The binder covered a surface where a β-strand meets two helices on a dinitrogenase iron-molybdenum cofactor biosynthesis domain-containing protein from Gammaproteobacteria. Methionines and aromatic side chains run through this patch, and charged residues line its edges.

Target sequence: MELPDVERIGFGVIADKDEHAPVFSHSDRFWIVDLKRRKEVIWSEYRDNPYVQTCKEKYPNPSAIGDHPCDEELEIYRKIGEMLKDCKYVSGQNFGNYAADALEAAGTEAMMNFSHQPQEWVDSLIEARGYAGYRD

Starting design, a two-helix minibinder of 64 residues: MREEKEKFIEKIEELMEEYFKKAEEKLEEFIEENDDDDDDVEKLYRRAQIFMNFMIEILEEVKQ

This is the structural model for those sequences.
């Protein structure tokens, strides 16, 4: 199977890489990870979500269910997408459709991740590679 | 080494069953609440499938 040399994945987190945010737009920060051939993390960083306070206070129930968001809400999602457009995938437990659409419009793929803990999930990917013997 | 690999496979298979159930529950909930747009349902399915494909690939690589 042909894997890219490096894949960048962004995770919506509460505080740090140990906990996905339950609602993606309410993430405190985004944990950005560069995976080399899914064998190791070669770089990572956190990017603060400047919109978290606004999203929690004004948009506590984002439109996963078909409510039409106002222009301010849509613009926030567009700006979050711009912050994350360098990611191949963006991971979250729950996306509103409009937030996920904005990520995809920015050029990334929104992935609903059913694991609660981004770091643990990444560790599992790496462990699997170790057992499969994909050393060069 | 082989015992550790087999324990890892078992762990991942158990997690996959849990994740598959969670995915089914979210999809059923979304379908019931969003009755007017098949496109929105397909988007949710695709986003869940991206994750499930990662997990399937993990198992295939470990098992050969």
């Amino acid at each position: 199977m042909e894997l890219p040399d490096v894949e960048r994945i962004g995770f919506g987190v509460i505080a740090d890489k140990d906990e996905h945010a339950p609602v993606f737009s309410h993430s405190d920060r985004f944990w950005i990870v560069d995976l080399k051939r899914r064998k190791e993390v070669i770089w990572s960083e956190y990017r603060d979500n400047p919109y978290v306070q606004t999203c929690k206070e004004k948009y506590p129930n984002p439109s996963a269910i078909g409510d039409h968001p106002c222009d301010e809400e849509l613009e926030i999602y567009r700006k979050i997408g711009e912050m994350l457009k360098d990611c191949k995938y963006v991971s979250g437990q729950n996306f509103g459709n409009y937030a996920a659409d904005a990520l995809e419009a920015a050029g990334t793929e929104a992935m609903m991740n059913f694991s609660h803990q981004p770091q643990e999930w990444v560790d599992s990917l790496i462990e699997a590679r170790g057992y499969a013997g994909y050393r060069d | 080494m082989r015992e550790e690999k087999e324990k890892f496979i078992e762990k991942i298979e158990e997690l996959m069953e849990e994740y598959f159930k969670k995915a089914e529950e979210k999809l059923e909930e979304f379908i019931e609440e969003n009755d007017d747009d098949d496109d929105d349902v397909e988007k949710l399915y695709r986003r869940a499938q991206i994750f499930m494909n990662f997990m399937i690939e993990i198992l295939e690589e470990v098992k050969q």

Every gain, loss or unchanged result below, like every structure, was estimated by computation rather than measured. Each step applied script-chosen edits to the template, meaning the best design up to that point. Edited positions always belong to the binder, and the residues they touch belong to the target.

## Step 1: F8K, R47V, V62F

F8K and V62F replaced residues lying against target A128 and Y131. R47V removed a helix 2 arginine that formed salt bridges with target D101 and E104 and a hydrogen bond with N97. The result was a large predicted loss, and the template stayed. The variant could not be placed reliably, so the missing arginine is only one possible cause.

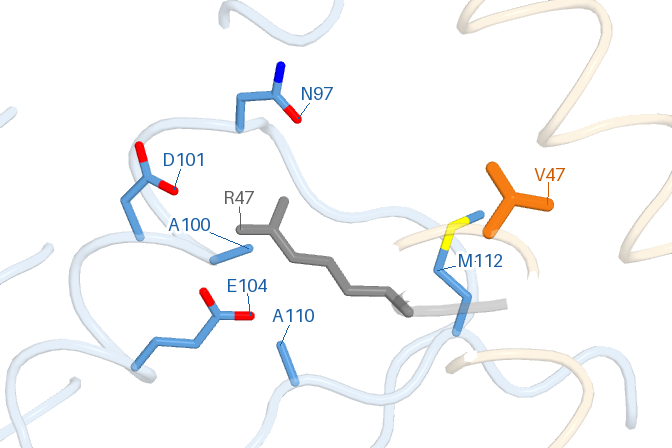
R47V, laid onto the earlier pose near target N97, D101 and E104, with the old side chain gray, the new one orange and target residues blue. Throughout, dashed lines are the polar contacts of just the one model drawn; the text counts only contacts that most of the models share.

## Step 2: K22L, V62W

K22, on helix 1, had hydrogen-bonded to target H116, and V62 had touched A128 and Y131. With K22L and V62W, the design underperformed in silico and was dropped. L22 only grazed target F114, while W62 reached A132 and R135. The bulky indole may have disturbed nearby packing, since binder K5 left target Y131.

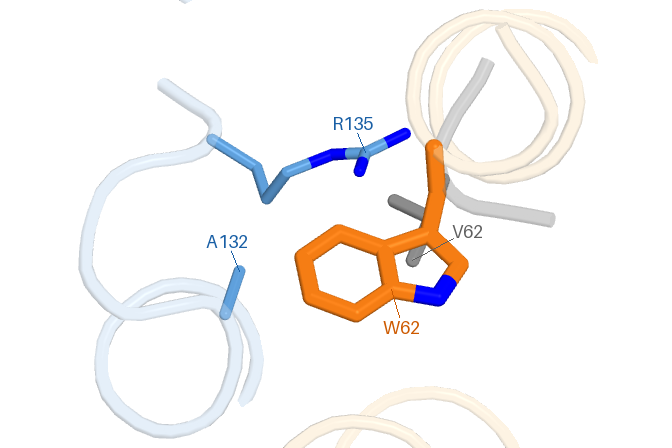
V62W beside target A132 and R135, with the old binder laid onto the new pose.

## Step 3: F8Q, I12V, F51K

F8Q removed a ring from target Y131, I12V shortened a residue skimming S124, and F51K replaced a helix 2 ring set among M111, N113, F114 and W121. Predicted affinity was essentially unchanged, and the template was retained. The binder shifted, with Q8 and V12 on target Y131 and K51 hydrogen-bonding to N113, S115 and H116. New polar contacts perhaps offset the lost aromatic packing.

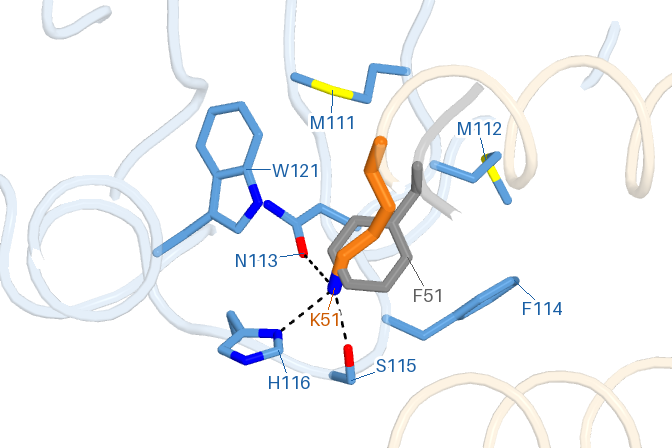
F51K among target M111, N113, S115, H116 and W121.

## Step 4: E33R, R47D, E61Q

E33R changed a residue with no lasting contact, R47D reversed the charge facing target D101 and E104, and E61Q neutralized the salt-bridge partner of R129. These edits were expected to reduce affinity and were discarded. R33 found no partner, D47 hardly reached the target, and Q61 hydrogen-bonded to Y134. A short acid probably could not stand in for arginine beside an acidic patch.

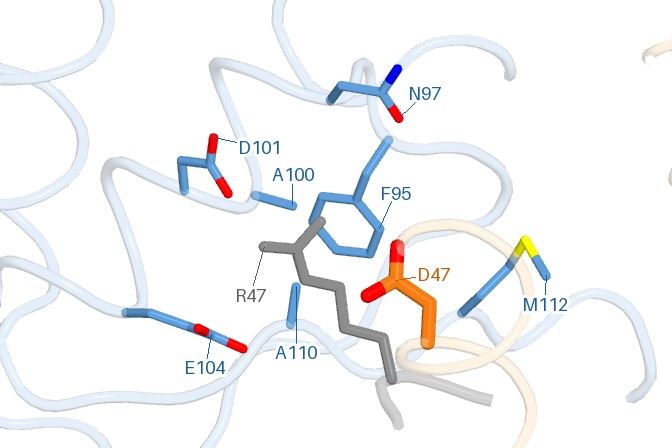
R47D near target N97, D101, E104 and M112.

## Step 5: F30H, E61F

F30H altered a ring that brushed target A64 and N97, and E61F replaced the glutamate paired with R129. A predicted loss followed, so neither edit was kept. H30 met target I65, and F61 spread across M1, L3, A132 and their neighbours. Elsewhere, binder R47 lost its salt bridge to target D101, a cost the added packing may not have repaid.

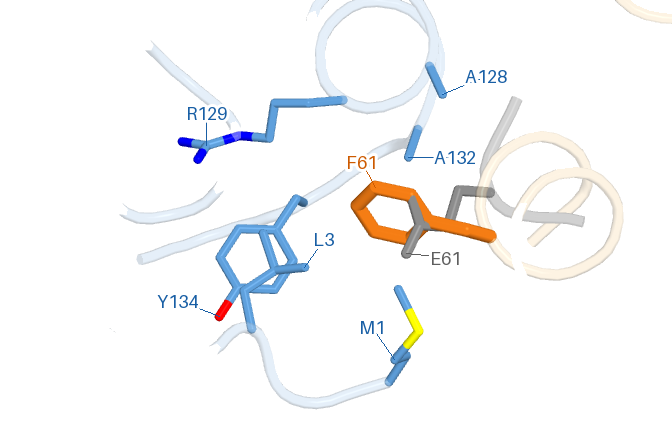
E61F among target M1, L3, R129, A132 and Y134.

## Step 6: E33M, R46K, F51Y

E33M changed an unengaged residue, R46K replaced an arginine paired with target E104, and F51Y added a hydroxyl to the ring on M111 and W121. The variant was expected to be a weaker binder and was set aside. M33 and K46 made only marginal contact, and Y51 packed without a hydrogen bond. The lost salt bridges from binder positions 46 and 47, to target E104 and D101 respectively, may explain the result.

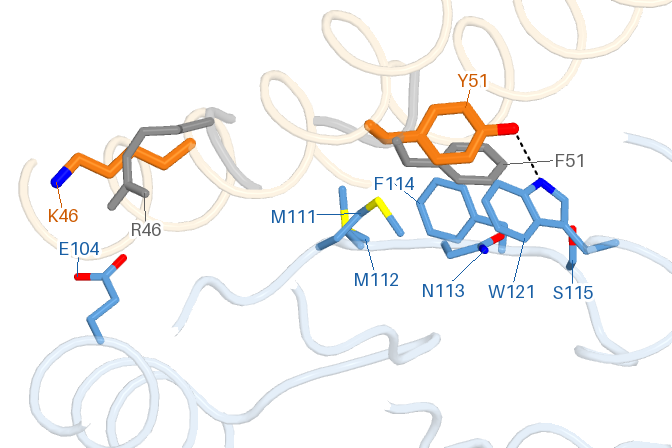
F51Y and R46K with target E104, M111, N113 and W121.

## Step 7: K22L, F51Y, E61L

K22L removed the lysine bonded to target H116, F51Y extended the ring beside N113 and W121, and E61L removed the acid paired with R129. This combination outperformed the template in silico and replaced it. L22 lay on target F114, Y51 hydrogen-bonded to H116, and L61 met M1, A132 and Y134. The leucines plausibly suited these nonpolar surfaces. K22L and F51Y had each appeared in a losing variant, so their companions seem to have mattered.

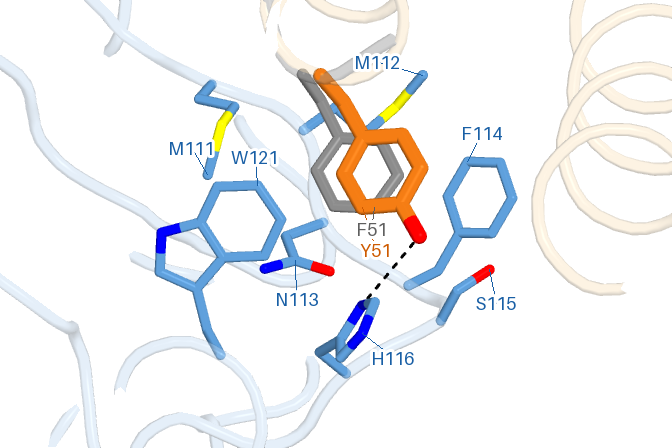
F51Y beside target N113, S115, H116 and W121.

## Step 8: N34Q, K43L, E57R

N34Q lengthened a residue on target I65, K43L removed a salt bridge to D101, and E57R reversed a charge beside target M1. The edits were expected to reduce affinity sharply and were rejected. No dependable pose emerged. Losing the D101 pairing could have contributed, as could placing a positive charge near target R38, which E57 had bridged in the starting design.

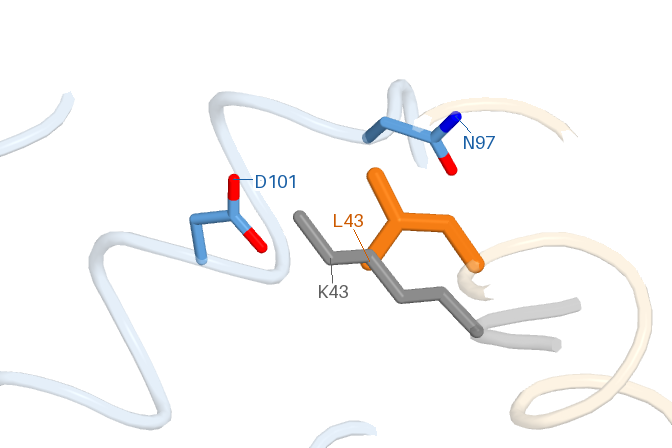
K43L near target N97 and D101, laid onto the earlier pose.

## Step 9: K5S, R47L, I58F

K5S shortened a side chain on target Y131, R47L replaced the arginine bonded to N97, and I58F enlarged a residue against L125 and A128. The variant underperformed badly in silico, leaving the template in place. Its position on the target was too uncertain to read contacts from. As in steps 1 and 4, a loss accompanied removal of R47, suggesting a need for its length and charge.

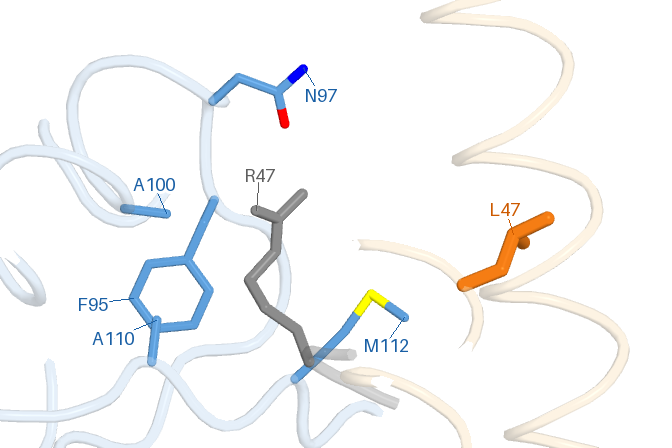
R47L near target F95, N97, A100 and A110, laid onto the earlier pose.

## Step 10: Y51F, L61F

Y51F deleted the hydroxyl bonded to target H116, and L61F enlarged the residue on target M1, A132 and Y134. The predicted loss was large, and both edits were dropped. F51 kept most of its packing but left H116, as did binder M55, while F61 covered a broader area. The missing hydroxyl or an oversized ring at 61, also present in step 5, may have hurt, though the contacts hardly explain so steep a fall.

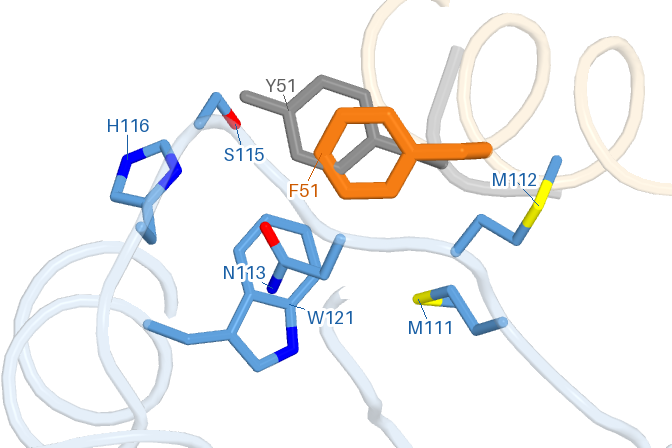
Y51F among target M111, N113, H116 and W121.

## Step 11: K5Y, A23F, Y51M

K5Y and A23F put rings where the binder had touched target Y131 and grazed F114, while Y51M removed the ring between W121 and H116. This design was expected to be a much weaker binder and went no further. Y5 stayed on target Y131, F23 reached M112, and M51 lost H116. The backbone hydrogen bond between binder R47 and target M112 also disappeared, possibly because F23 crowded the strand.

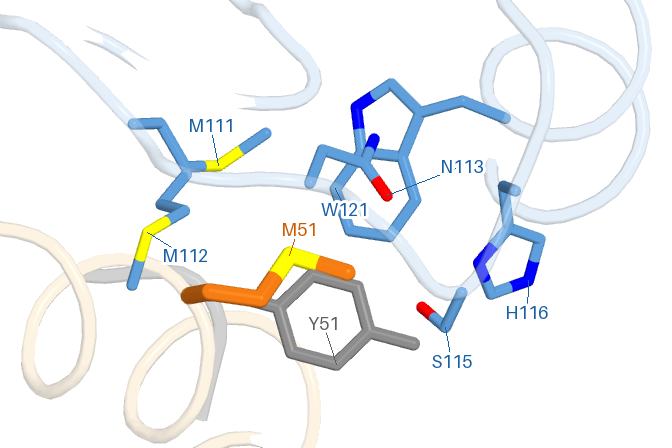
Y51M with target M111, M112, H116 and W121.

## Step 12: K5R, F54S

K5R exchanged basic residues against target Y131, and F54S removed a helix 2 ring from Y89, M111 and W121. The pair gave a predicted gain and was carried forward. R5 remained on Y131, and S54 touched only W121. Binder F8 gained target S124 and binder M55 gained W121, so the helices may have settled differently, but the contacts offer no clear explanation.

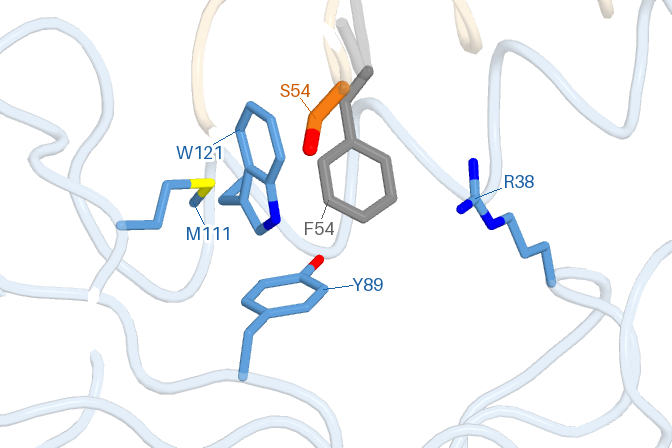
F54S near target R38, Y89, M111 and W121.

## Step 13: F8Q, Y51F

F8Q replaced the ring spanning target S124, E127, A128 and Y131, and Y51F removed the hydroxyl bonded to H116. Together they were expected to reduce affinity, so the template stood. The binder moved, Q8 bonded to the backbone of target Y131, and F51 retained just M111 and W121. Unlike in step 3, position 51 supplied no polar contacts that might have compensated for losing F8.

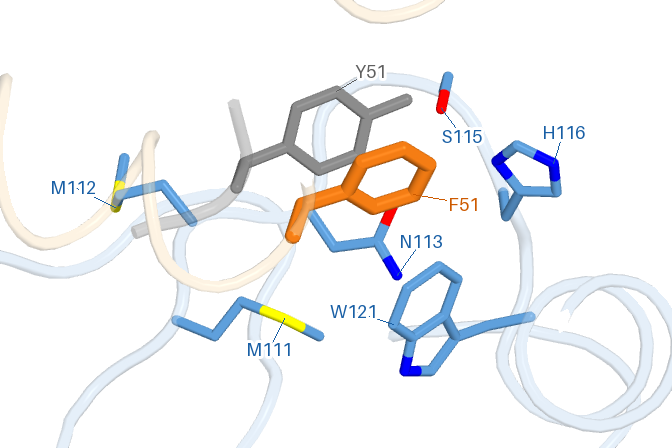
Y51F beside target M111, N113, H116 and W121.

## Step 14: A48I, S54F, I58M

A48I enlarged a residue that scarcely reached target M112, S54F restored the ring beside W121, and I58M changed the side chain on L125 and A128. The variant was expected to be a stronger binder and became the template. I48 now rested on target M112, F54 added R38, Y89 and M111, and M58 extended to W121 and S124. Fuller nonpolar packing probably helped. Binder Y51 also switched its hydrogen bond to target S115, so the H116 bond appeared dispensable.

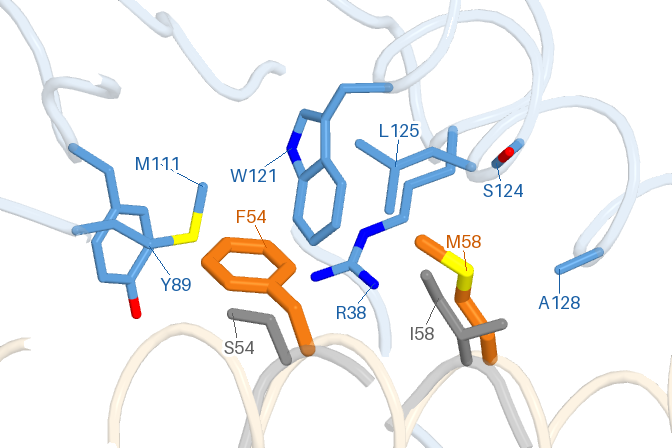
I58M and S54F against target Y89, M111, W121, L125 and A128.

## Step 15: Y19V, E57F

Y19V removed a helix 1 tyrosine that touched target F114 and bonded to the M112 backbone. E57F replaced a glutamate that lay on target M1 and paired with R38. A large predicted loss ruled both out. No trustworthy pose was available to show why, although step 8 had also failed after removing this acid.

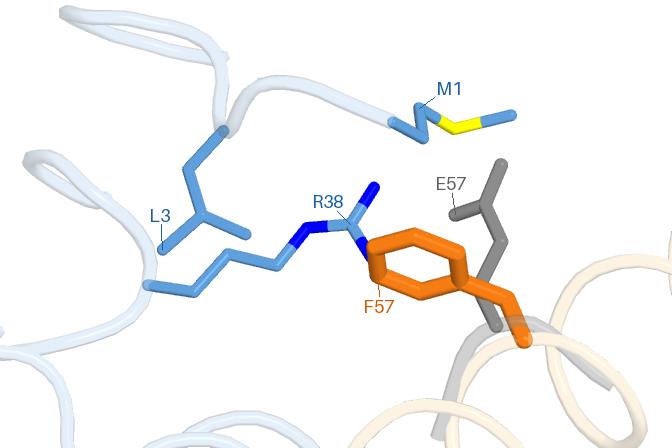
E57F near target M1, L3 and R38.

## Step 16: D40L, V62A, Q64S

D40L replaced an acid on target I65, V62A trimmed a residue against A128 and Y131, and Q64S shortened the loosely engaged last residue. The edits were expected to enhance affinity, and all were adopted. L40 met target N97, A62 kept Y131, and S64 remained peripheral. Smaller terminal side chains may have let helix 2 sit closer, since binder F54 gained target L125.

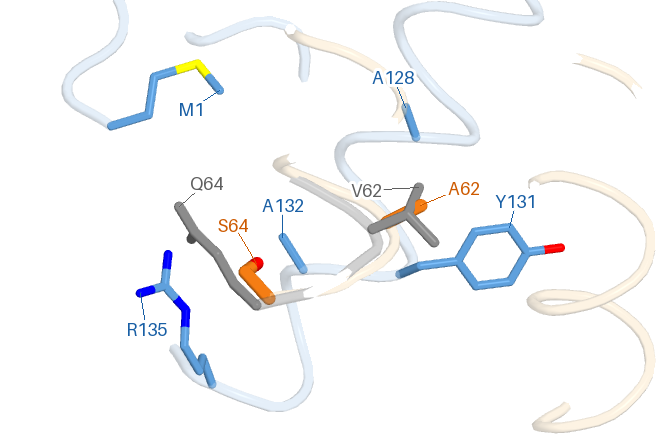
Q64S and V62A near target A128, Y131, A132 and R135.

## Step 17: M1R, F8I

M1R changed the binder's first residue, which had rested on target Y131 and Y134, and F8I replaced the ring along the same target helix. The design underperformed by a wide margin in silico and was discarded. R1 held no steady contact, and I8 kept target A128 and Y131 but lost S124 and E127. Thinner coverage of this helix is a likely cause.

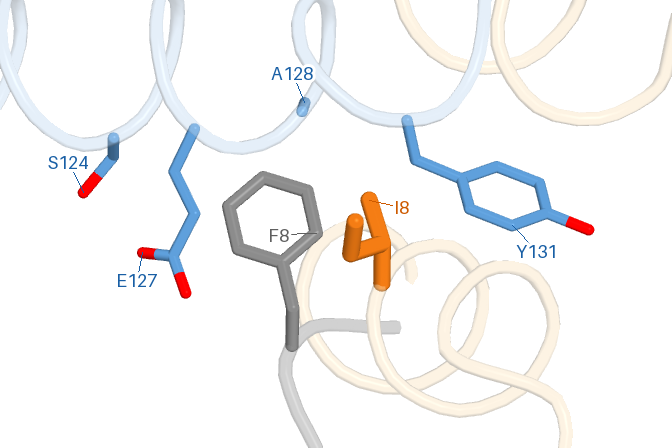
F8I beside target S124, E127, A128 and Y131.

## Step 18: F8W, Y51T

F8W enlarged the ring on target E127 and Y131, while Y51T shortened the residue that touched W121 and bonded to S115. The outcome was a predicted loss, and the template was unchanged. W8 added a hydrogen bond to target E127, and T51 bonded to the M112 backbone. Threonine may have filled the site too poorly for those bonds to compensate.

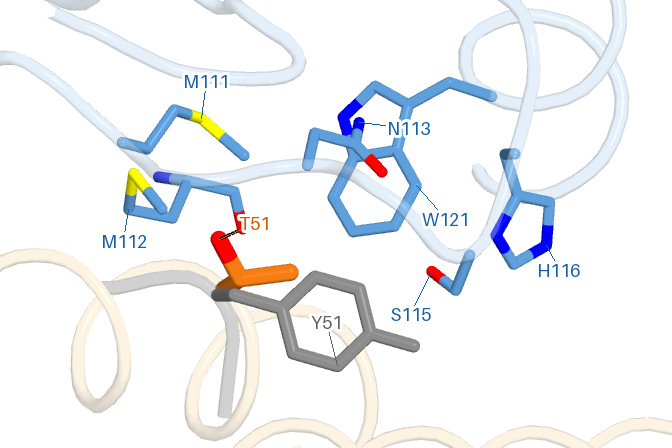
Y51T among target M111, M112, S115 and W121.

## Step 19: R2S, Y19D, N34V

R2S changed a residue with no stable contact, Y19D replaced the tyrosine on target F114 and the M112 backbone, and N34V altered the residue on I65. The variant outperformed the template in silico and took its place. S2 stayed free, D19 kept F114 without the backbone bond, and V34 lay on I65. Binder R47 regained salt bridges to target D101 and E104, which may have helped, along with a better nonpolar match at I65.

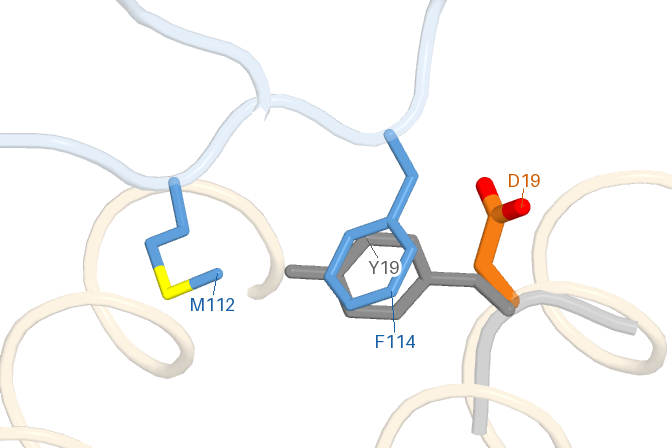
Y19D beside target M112 and F114.

## What the predictions favored

The design from step 19 was the best overall and was expected to be a much stronger binder than the start. It carried R2S, K5R, Y19D, K22L, N34V, D40L, A48I, F51Y, I58M, E61L, V62A and Q64S.

Final sequence: MSEEREKFIEKIEELMEEDFKLAEEKLEEFIEEVDDDDDLVEKLYRRIQIYMNFMIEMLELAKS

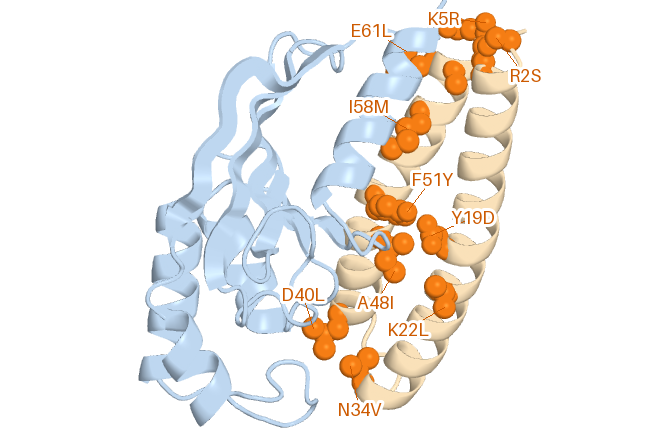
The final complex, with the target pale blue, the binder pale orange and side chains that differ from the start as orange spheres.

Because edits always came in groups, preferences at single positions remain inferences. The predictions favored a largely nonpolar face on helix 2, with binder L44 and I48 on target M112, I50 and F54 on Y89 and M111, and M58 on W121 and L125. Tyrosine at binder position 51, against target N113 and W121, was present in every improved design, although its hydrogen bonds came and went. Lysine at 51 and serine at 54 were each tolerated in one combination. On helix 1, the favored design placed F8 along target A128 and Y131, L22 on F114 and V34 on I65.

Around this core, the predictions favored complementary charges: binder R47 toward target D101 and E104, K43 toward D101, and E57 toward R38. Every variant that replaced one of them lost predicted affinity. The predictions also argued against trading away the phenylalanine at binder position 8, replacing Y51 with phenylalanine, methionine or threonine, and putting large rings at 61 or 62, where designs with leucine and alanine, respectively, fared best.